How does a small protein hold on to a surface that is partly greasy and partly charged? Our site, on C-type lectin domain 4 member E from Scleractinia, mixes aromatic rings and prolines with acidic and basic side chains, many of them on loops. A binder has to cover the nonpolar parts while finding partners for any polar groups it buries.

Nothing here is measured in a lab: the structures are computed, and each effect is called from a model's assessment of the interface.

Our target: MTAWRRSLLLPRSVPKLKDDFSSLDEGTHSCYTFTESGKTWTENRNTCKGDGGDLVSMETEEEWQFINDEIQHRSIAYLNEYHIGLEKNGGDWTWINGGPLTISKWQVTHGEPSGDGDVAVMSKDYPPGTQGLFNDLPDYFKRAFICEMPRGT

Our starting minibinder, 85 residues long: MLPAEERLRQLEALRAVLLARLAAASPDDGLTRMKILYALEIAEHGIEVVEAGGDASVERAEVDPSGALRMTVRVDGKPHSQTIQ

In silico complex, binder last:
Amino acid sequence: MTAWRRSLLLPRSVPKLKDDFSSLDEGTHSCYTFTESGKTWTENRNTCKGDGGDLVSMETEEEWQFINDEIQHRSIAYLNEYHIGLEKNGGDWTWINGGPLTISKWQVTHGEPSGDGDVAVMSKDYPPGTQGLFNDLPDYFKRAFICEMPRGT
Amino acid sequence: MLPAEERLRQLEALRAVLLARLAAASPDDGLTRMKILYALEIAEHGIEVVEAGGDASVERAEVDPSGALRMTVRVDGKPHSQTIQ
Repeated sequence: MTAWRRSLLLPRSVPKLKDDFSSLDEGTHSCYTFTESGKTWTENRNTCKGDGGDLVSMETEEEWQFINDEIQHRSIAYLNEYHIGLEKNGGDWTWINGGPLTISKWQVTHGEPSGDGDVAVMSKDYPPGTQGLFNDLPDYFKRAFICEMPRGT
Repeated sequence: MLPAEERLRQLEALRAVLLARLAAASPDDGLTRMKILYALEIAEHGIEVVEAGGDASVERAEVDPSGALRMTVRVDGKPHSQTIQ
């Protein structure tokens, strides 16, 4: 069971708020959930789809900043990294909502993307100094994850 | 390709080396610890794949004169490498 479901006492039904760490970003009209433990990228994606969304896609600096601010204020994620909706297809990194990667947040000082992985995570701060930056991983790495659910669909 | 039991023994030996390096790594060296943890996840996944009857093996595990570990685990035809000081 994901931790987001324990917030059944939410005072309002819009957006659909989650147990531990859901939040609303007015700029994207989305509701986000932050799950501290999870499975592979594909399994986490399937969980988000089962909840009516998908892994988060961050097409703008404003959305990236909102998500980063949220993860910095939360408790520990498993291994301090969250799966996000960024994957490599045909050599190009694209958001799973179909958008191109237009904001560059790779951990370039640590050699990312290293080329070893087909999916991405967003760092809370591991190693130190990488707040909000992206790293590529093999799909089978198990991590926390962030879902995005569009509001008013 | 080596028999599954031998592939598993090599993966478990690699895991044991990585655990020893993790225990020896400075808590303040976040980058080295991160690389060891990533390598552990690769080795542990390889073990799971072989235990399920799949195709995983240690392709390379060498310690150079400086003490750096160079490792490659191949899982379902894909190589996964790390260099750990």

The binder presents its second helix and third strand to the site. At each step we change the parent sequence, the best design so far, and compare the result with it.

## Step 1: Positions 31 and 34

With L31F and M34E, predicted binding weakens. In helix 2, Leu31 has no lasting contact, while Met34 lies against the target's Tyr126 and Pro127. The variant cannot be placed reliably. A charge probably suits that nonpolar patch poorly, though Phe31 may contribute.

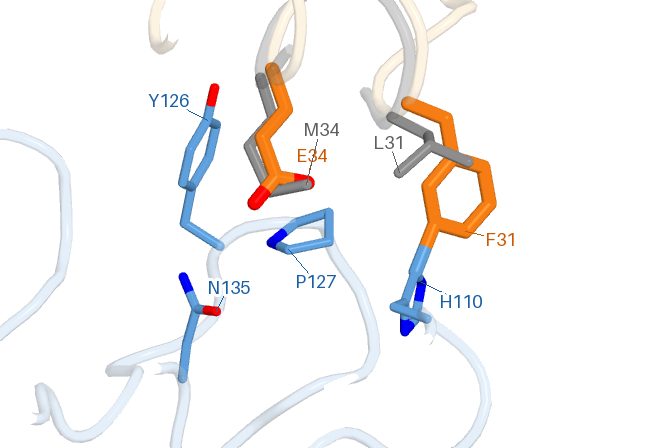
M34E and L31F near the target's Tyr126, Pro127 and His110, with old side chains gray, new ones orange and target residues blue. These views use one predicted model apiece and draw its polar contacts as dashes; a bond that most other predictions lack is treated as absent in the text.

## Step 2: Positions 41, 78 and 80

As a result of E41M, K78N and H80Y, much predicted affinity is lost. The helix's Glu41 forms a salt bridge with the target's Arg143, rests on Phe141 and hydrogen-bonds to the Lys142 backbone. From strand 3, Lys78 pairs with the target's Asp118 and His80 touches Tyr140. No convincing complex emerges, plausibly because neutral replacements cannot keep the salt bridges.

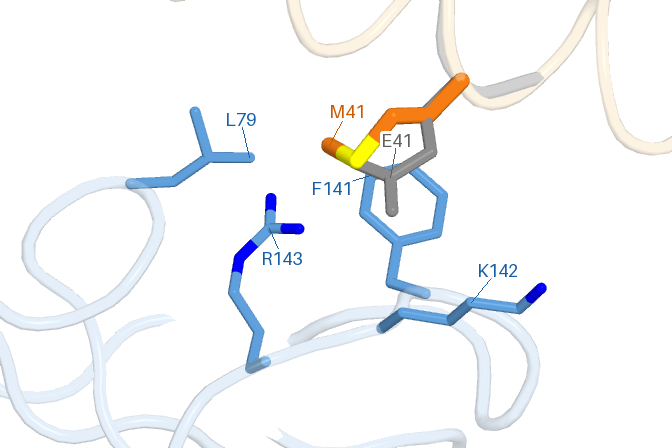
E41M, overlaid on the parent pose, near the target's Phe141 and Arg143.

## Step 3: Positions 30, 41 and 81

Consider G30E, E41K and S81Y. Relative to the parent sequence, predicted affinity is sharply lowered. Gly30's backbone hydrogen-bonds to the target's Tyr126, while Ser81 has no regular partner. The new placement is uncertain, but lysine at 41 would face Arg143 with a like charge.

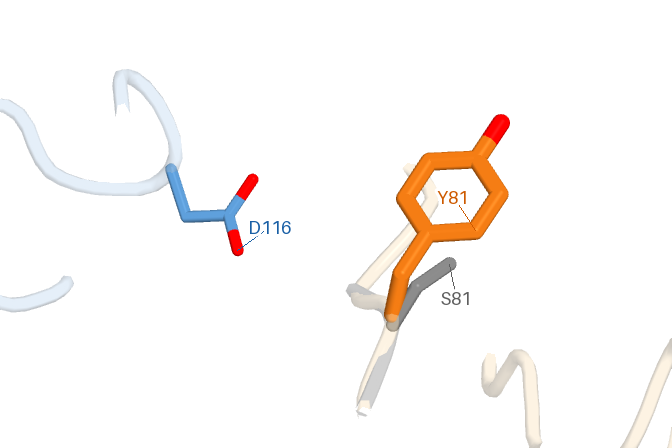
S81Y, overlaid on the parent pose, near the target's Asp116.

## Step 4: Positions 31, 38 and 41

With L31E, Y38M and E41Y, modelled binding weakens greatly. The helix's Tyr38 does double duty, lying against the target's Leu137 and Phe141 while hydrogen-bonding to Glu81 and Asn135. Methionine has no hydroxyl, and Tyr41 no negative charge, which may be why the variant finds no dependable position.

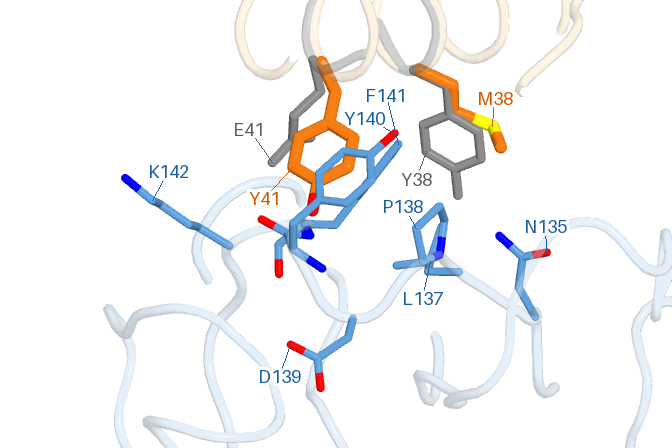
E41Y and Y38M, overlaid on the parent pose, near the target's Asn135, Leu137 and Phe141.

## Step 5: Positions 30, 31 and 37

As a result of G30E, L31I and L37F, predicted affinity is neither gained nor lost. Glu30 touches the target's Pro128 in place of glycine's bond to Tyr126, and Ile31 reaches His110. Leu37 only grazes Tyr126, whereas Phe37 meets the target's Arg5. New contacts need not add up to an advantage, and we keep the parent sequence.

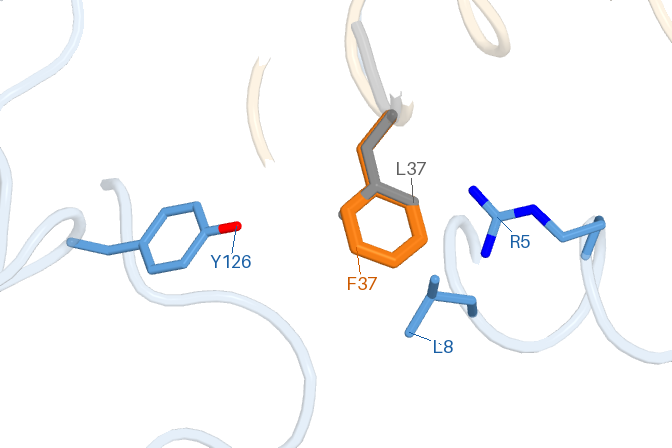
L37F, with the old binder overlaid on the new pose, near the target's Arg5, Leu8 and Tyr126.

## Step 6: Positions 38, 41 and 78

Consider Y38L, E41Q and K78R. Predicted affinity is lowered, and the binding geometry becomes unclear. Arg78 keeps its positive charge, but Leu38 cannot hydrogen-bond to the target's Glu81 and Asn135, and Gln41 offers Arg143 no countercharge. Either loss could matter.

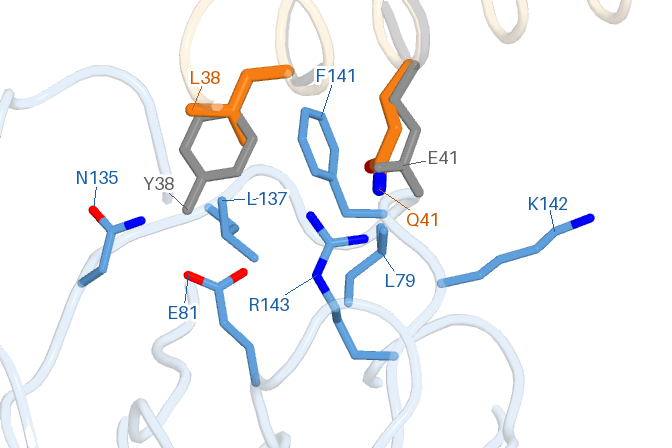
E41Q and Y38L, overlaid on the parent pose, near the target's Glu81, Asn135 and Arg143.

## Step 7: Positions 34, 38 and 41

With M34V, Y38G and E41L, predicted binding weakens substantially. Valine shortens the reach toward the target's Tyr126 and Pro127, glycine removes the ring beside Leu137, and leucine cannot pair with Arg143. With the helix face so stripped, it is perhaps unsurprising that no clear complex results.

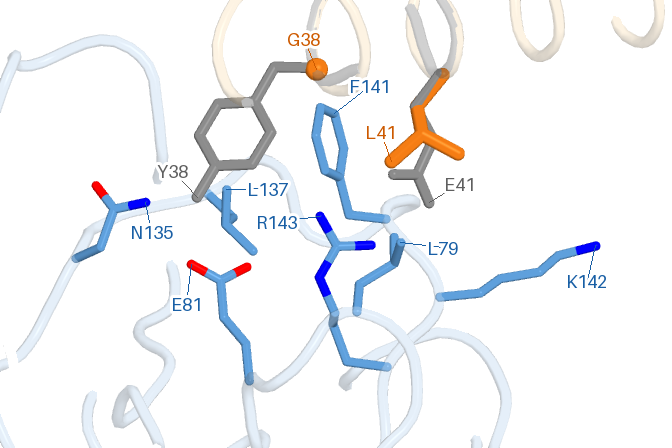
E41L and Y38G, overlaid on the parent pose, near the target's Leu137, Phe141 and Arg143.

## Step 8: Positions 41, 42 and 48

As a result of E41D, I42L and E48G, a great deal of modelled affinity is lost. Ile42 sits against the target's Phe141, and Glu48 just brushes Lys142. The variant's placement is unresolved. Aspartate keeps the charge but may be too short for Arg143, leucine branches differently, and glycine could loosen the helix.

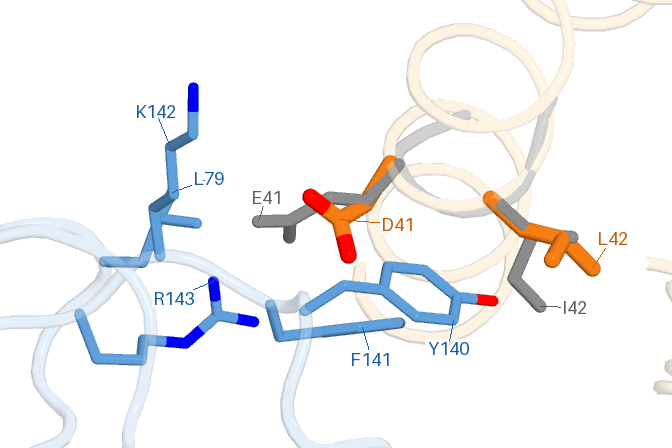
E41D and I42L, overlaid on the parent pose, near the target's Phe141 and Arg143.

## Step 9: Positions 30, 41 and 48

Consider G30P, E41M and E48R. Predicted affinity falls steeply, with no trustworthy arrangement of the pair. Methionine again removes the partner for the target's Arg143. Proline may also constrain the backbone facing Tyr126, and Arg48 brings positive charge toward Lys142.

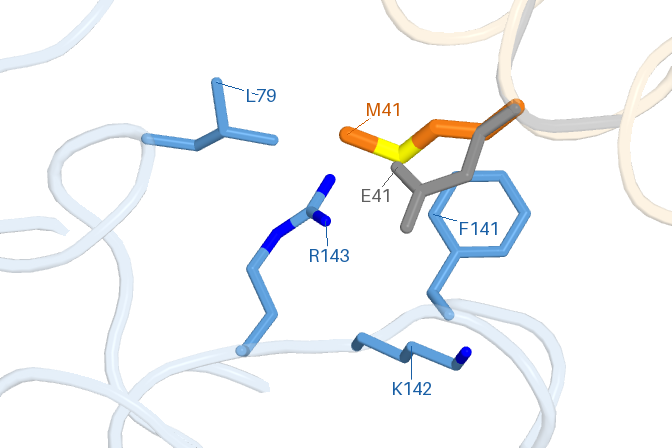
E41M, overlaid on the parent pose, near the target's Lys142 and Arg143.

## Step 10: Positions 41 and 78

With E41D and K78L, predicted binding weakens severely, and the binder has no well-defined seat. Leucine cannot pair with the target's Asp118, and aspartate shortens the reach to Arg143. We may be disturbing both salt bridges at once.

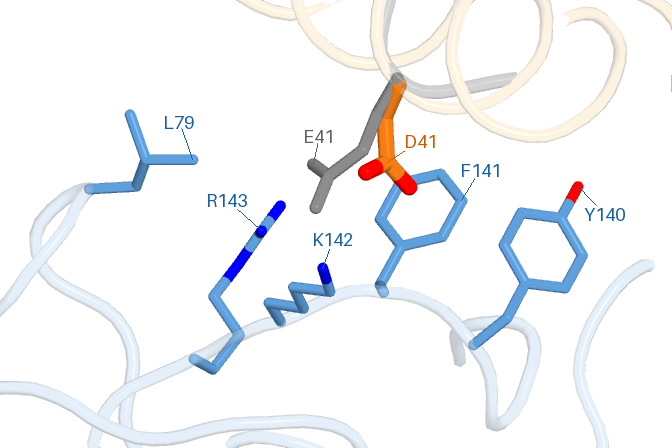
E41D, overlaid on the parent pose, near the target's Phe141 and Arg143.

## Step 11: Positions 41, 45 and 48

As a result of E41R, H45Q and E48V, predicted affinity drops a long way. Gln45 gives up the histidine ring that lies on the target's Tyr140. We get no reliable structure, but removing two acids and adding an arginine probably suits Lys142 and Arg143 badly.

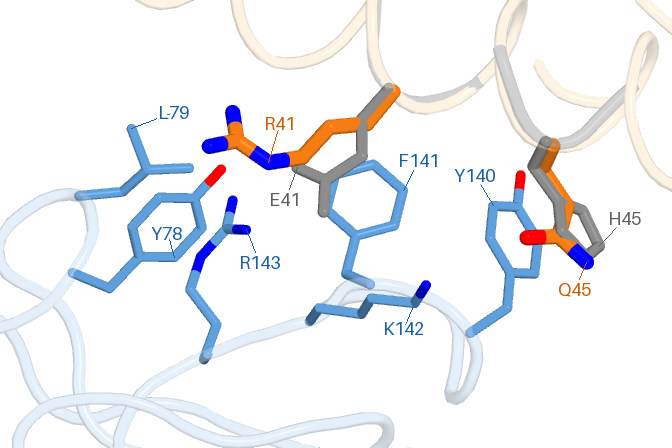
E41R and H45Q, overlaid on the parent pose, near the target's Tyr140 and Arg143.

## Step 12: Positions 42 and 80

Consider I42L and H80Y. Modelled affinity is lowered. The original residues touch the target's Phe141 and Tyr140, respectively, and the variant has no secure placement. Both replacements look chemically reasonable, and the contacts do not explain the loss.

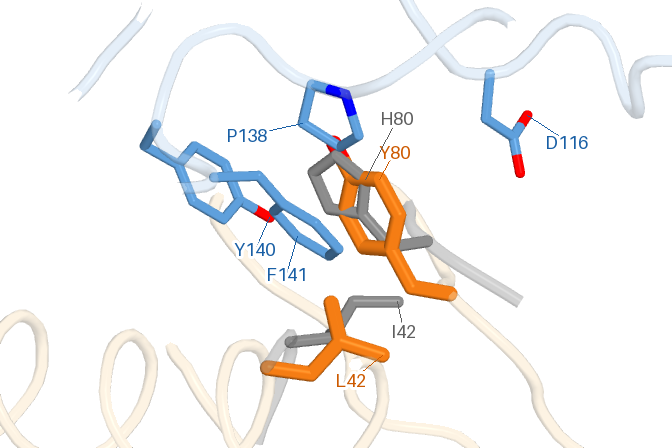
H80Y and I42L near the target's Pro138, Tyr140 and Phe141.

## Step 13: Positions 10 and 37

With Q10R and L37G, predicted binding improves. Position 10, in helix 1, has no stable target contact before or after, and Gly37 gives up leucine's glancing touch on the target's Tyr126. The binder shifts, losing the hydrogen bonds from Gly30 to Tyr126 and from Glu41 to the Lys142 backbone. Less bulk may let the helix settle differently, but the contacts do not account for the gain. This becomes the parent sequence.

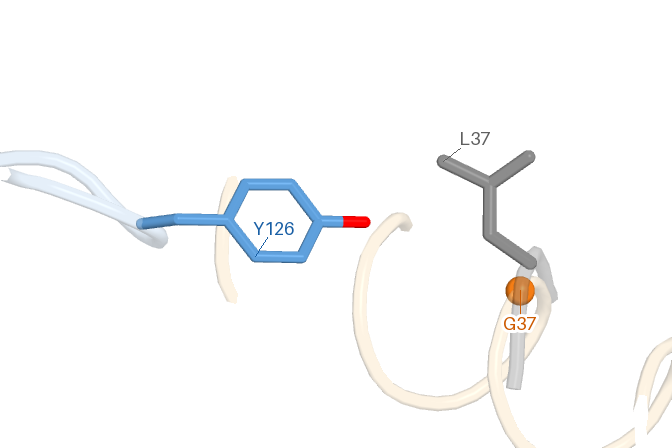
L37G near the target's Tyr126.

## Step 14: Positions 3, 35 and 80

As a result of P3S, K35R and H80F, predicted affinity is gained. Loop position 3 stays out of contact, and Phe80 lies on the target's Pro138 and Tyr140, as histidine does in this parent. Lys35 scarcely reaches the target's His110, whereas the longer Arg35 hydrogen-bonds to its backbone. That bond is a plausible, though not isolated, cause. We carry all three changes forward.

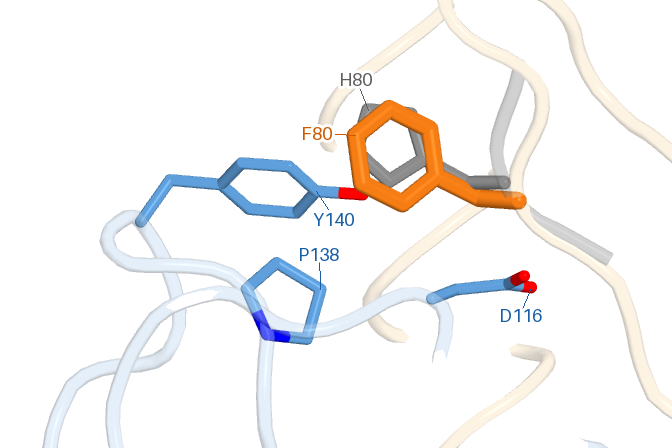
H80F near the target's Asp116, Pro138 and Tyr140.

## Step 15: Positions 3, 42 and 80

Consider S3P, I42M and F80H. Predicted affinity is raised, and we adopt this as the parent sequence. The restored Pro3 stays clear of the target. Flexible Met42 keeps isoleucine's contact with Phe141 and adds Pro138. His80 leaves Tyr140, stays on Pro138 and hydrogen-bonds to Asp118 and the Asp116 backbone, which phenylalanine's ring cannot do. Lys78 also nestles against Asp118.

Since histidine lacks those bonds in the earlier designs, its new role may depend on its neighbors.

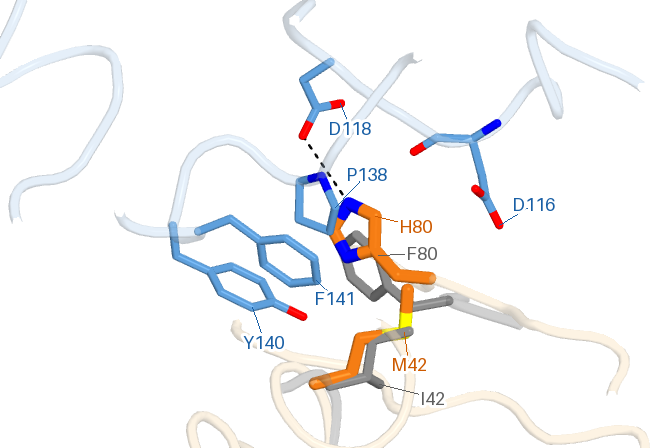
F80H and I42M near the target's Asp116, Asp118, Pro138 and Phe141.

## Step 16: Positions 41, 45 and 80

With E41D, H45F and H80M, predicted binding weakens drastically, leaving no credible complex. Methionine cannot reproduce His80's bonds to the target's Asp116 and Asp118, aspartate may again fall short of Arg143, and Phe45 alters the ring facing Tyr140. We cannot apportion the loss, and the parent sequence stands.

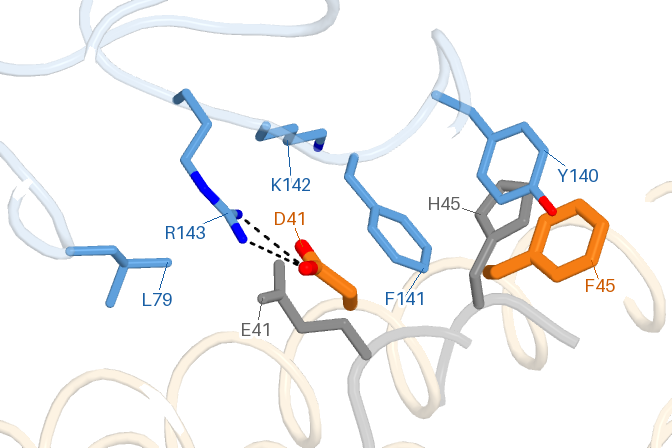
E41D and H45F near the target's Tyr140, Phe141 and Arg143.

## The design and the site

The best design comes from step 15. It carries Q10R, K35R, L37G and I42M, and is predicted to bind far better than the start, with a confidently modelled interface.

Its sequence: MLPAEERLRRLEALRAVLLARLAAASPDDGLTRMRIGYALEMAEHGIEVVEAGGDASVERAEVDPSGALRMTVRVDGKPHSQTIQ

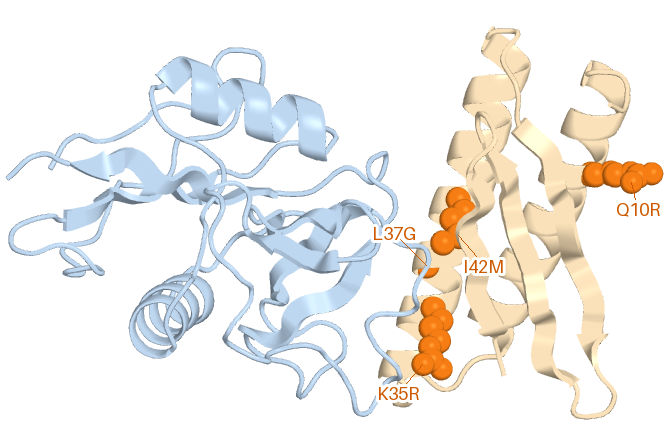
The final complex, with the target pale blue, the binder pale orange and side chains differing from the start as orange spheres.

So what does this target want? Along helix 2, the predictions favor nonpolar side chains: Leu31 against the target's His110, Met34 on Tyr126 and Pro127, and Met42 across Pro138 and Phe141. They favor rings too, with His45 on Tyr140 and Tyr38 both covering Leu137 and Phe141 and bonding to Glu81 and Asn135. Glycine at 37 suggests no bulk is needed there.

Around this surface, they favor matched polar partners: Arg35 for the target's His110 backbone, Glu41 for Arg143, and Lys78 and His80 for Asp118. His80 and the backbone of Ser81 also engage Asp116.

The predictions argue against shortening, neutralizing or reversing the acid at 41, removing the tyrosine at 38, or giving up the positive charge at 78. Every variant that does so fares worse, although each carries other changes, so these remain inferences.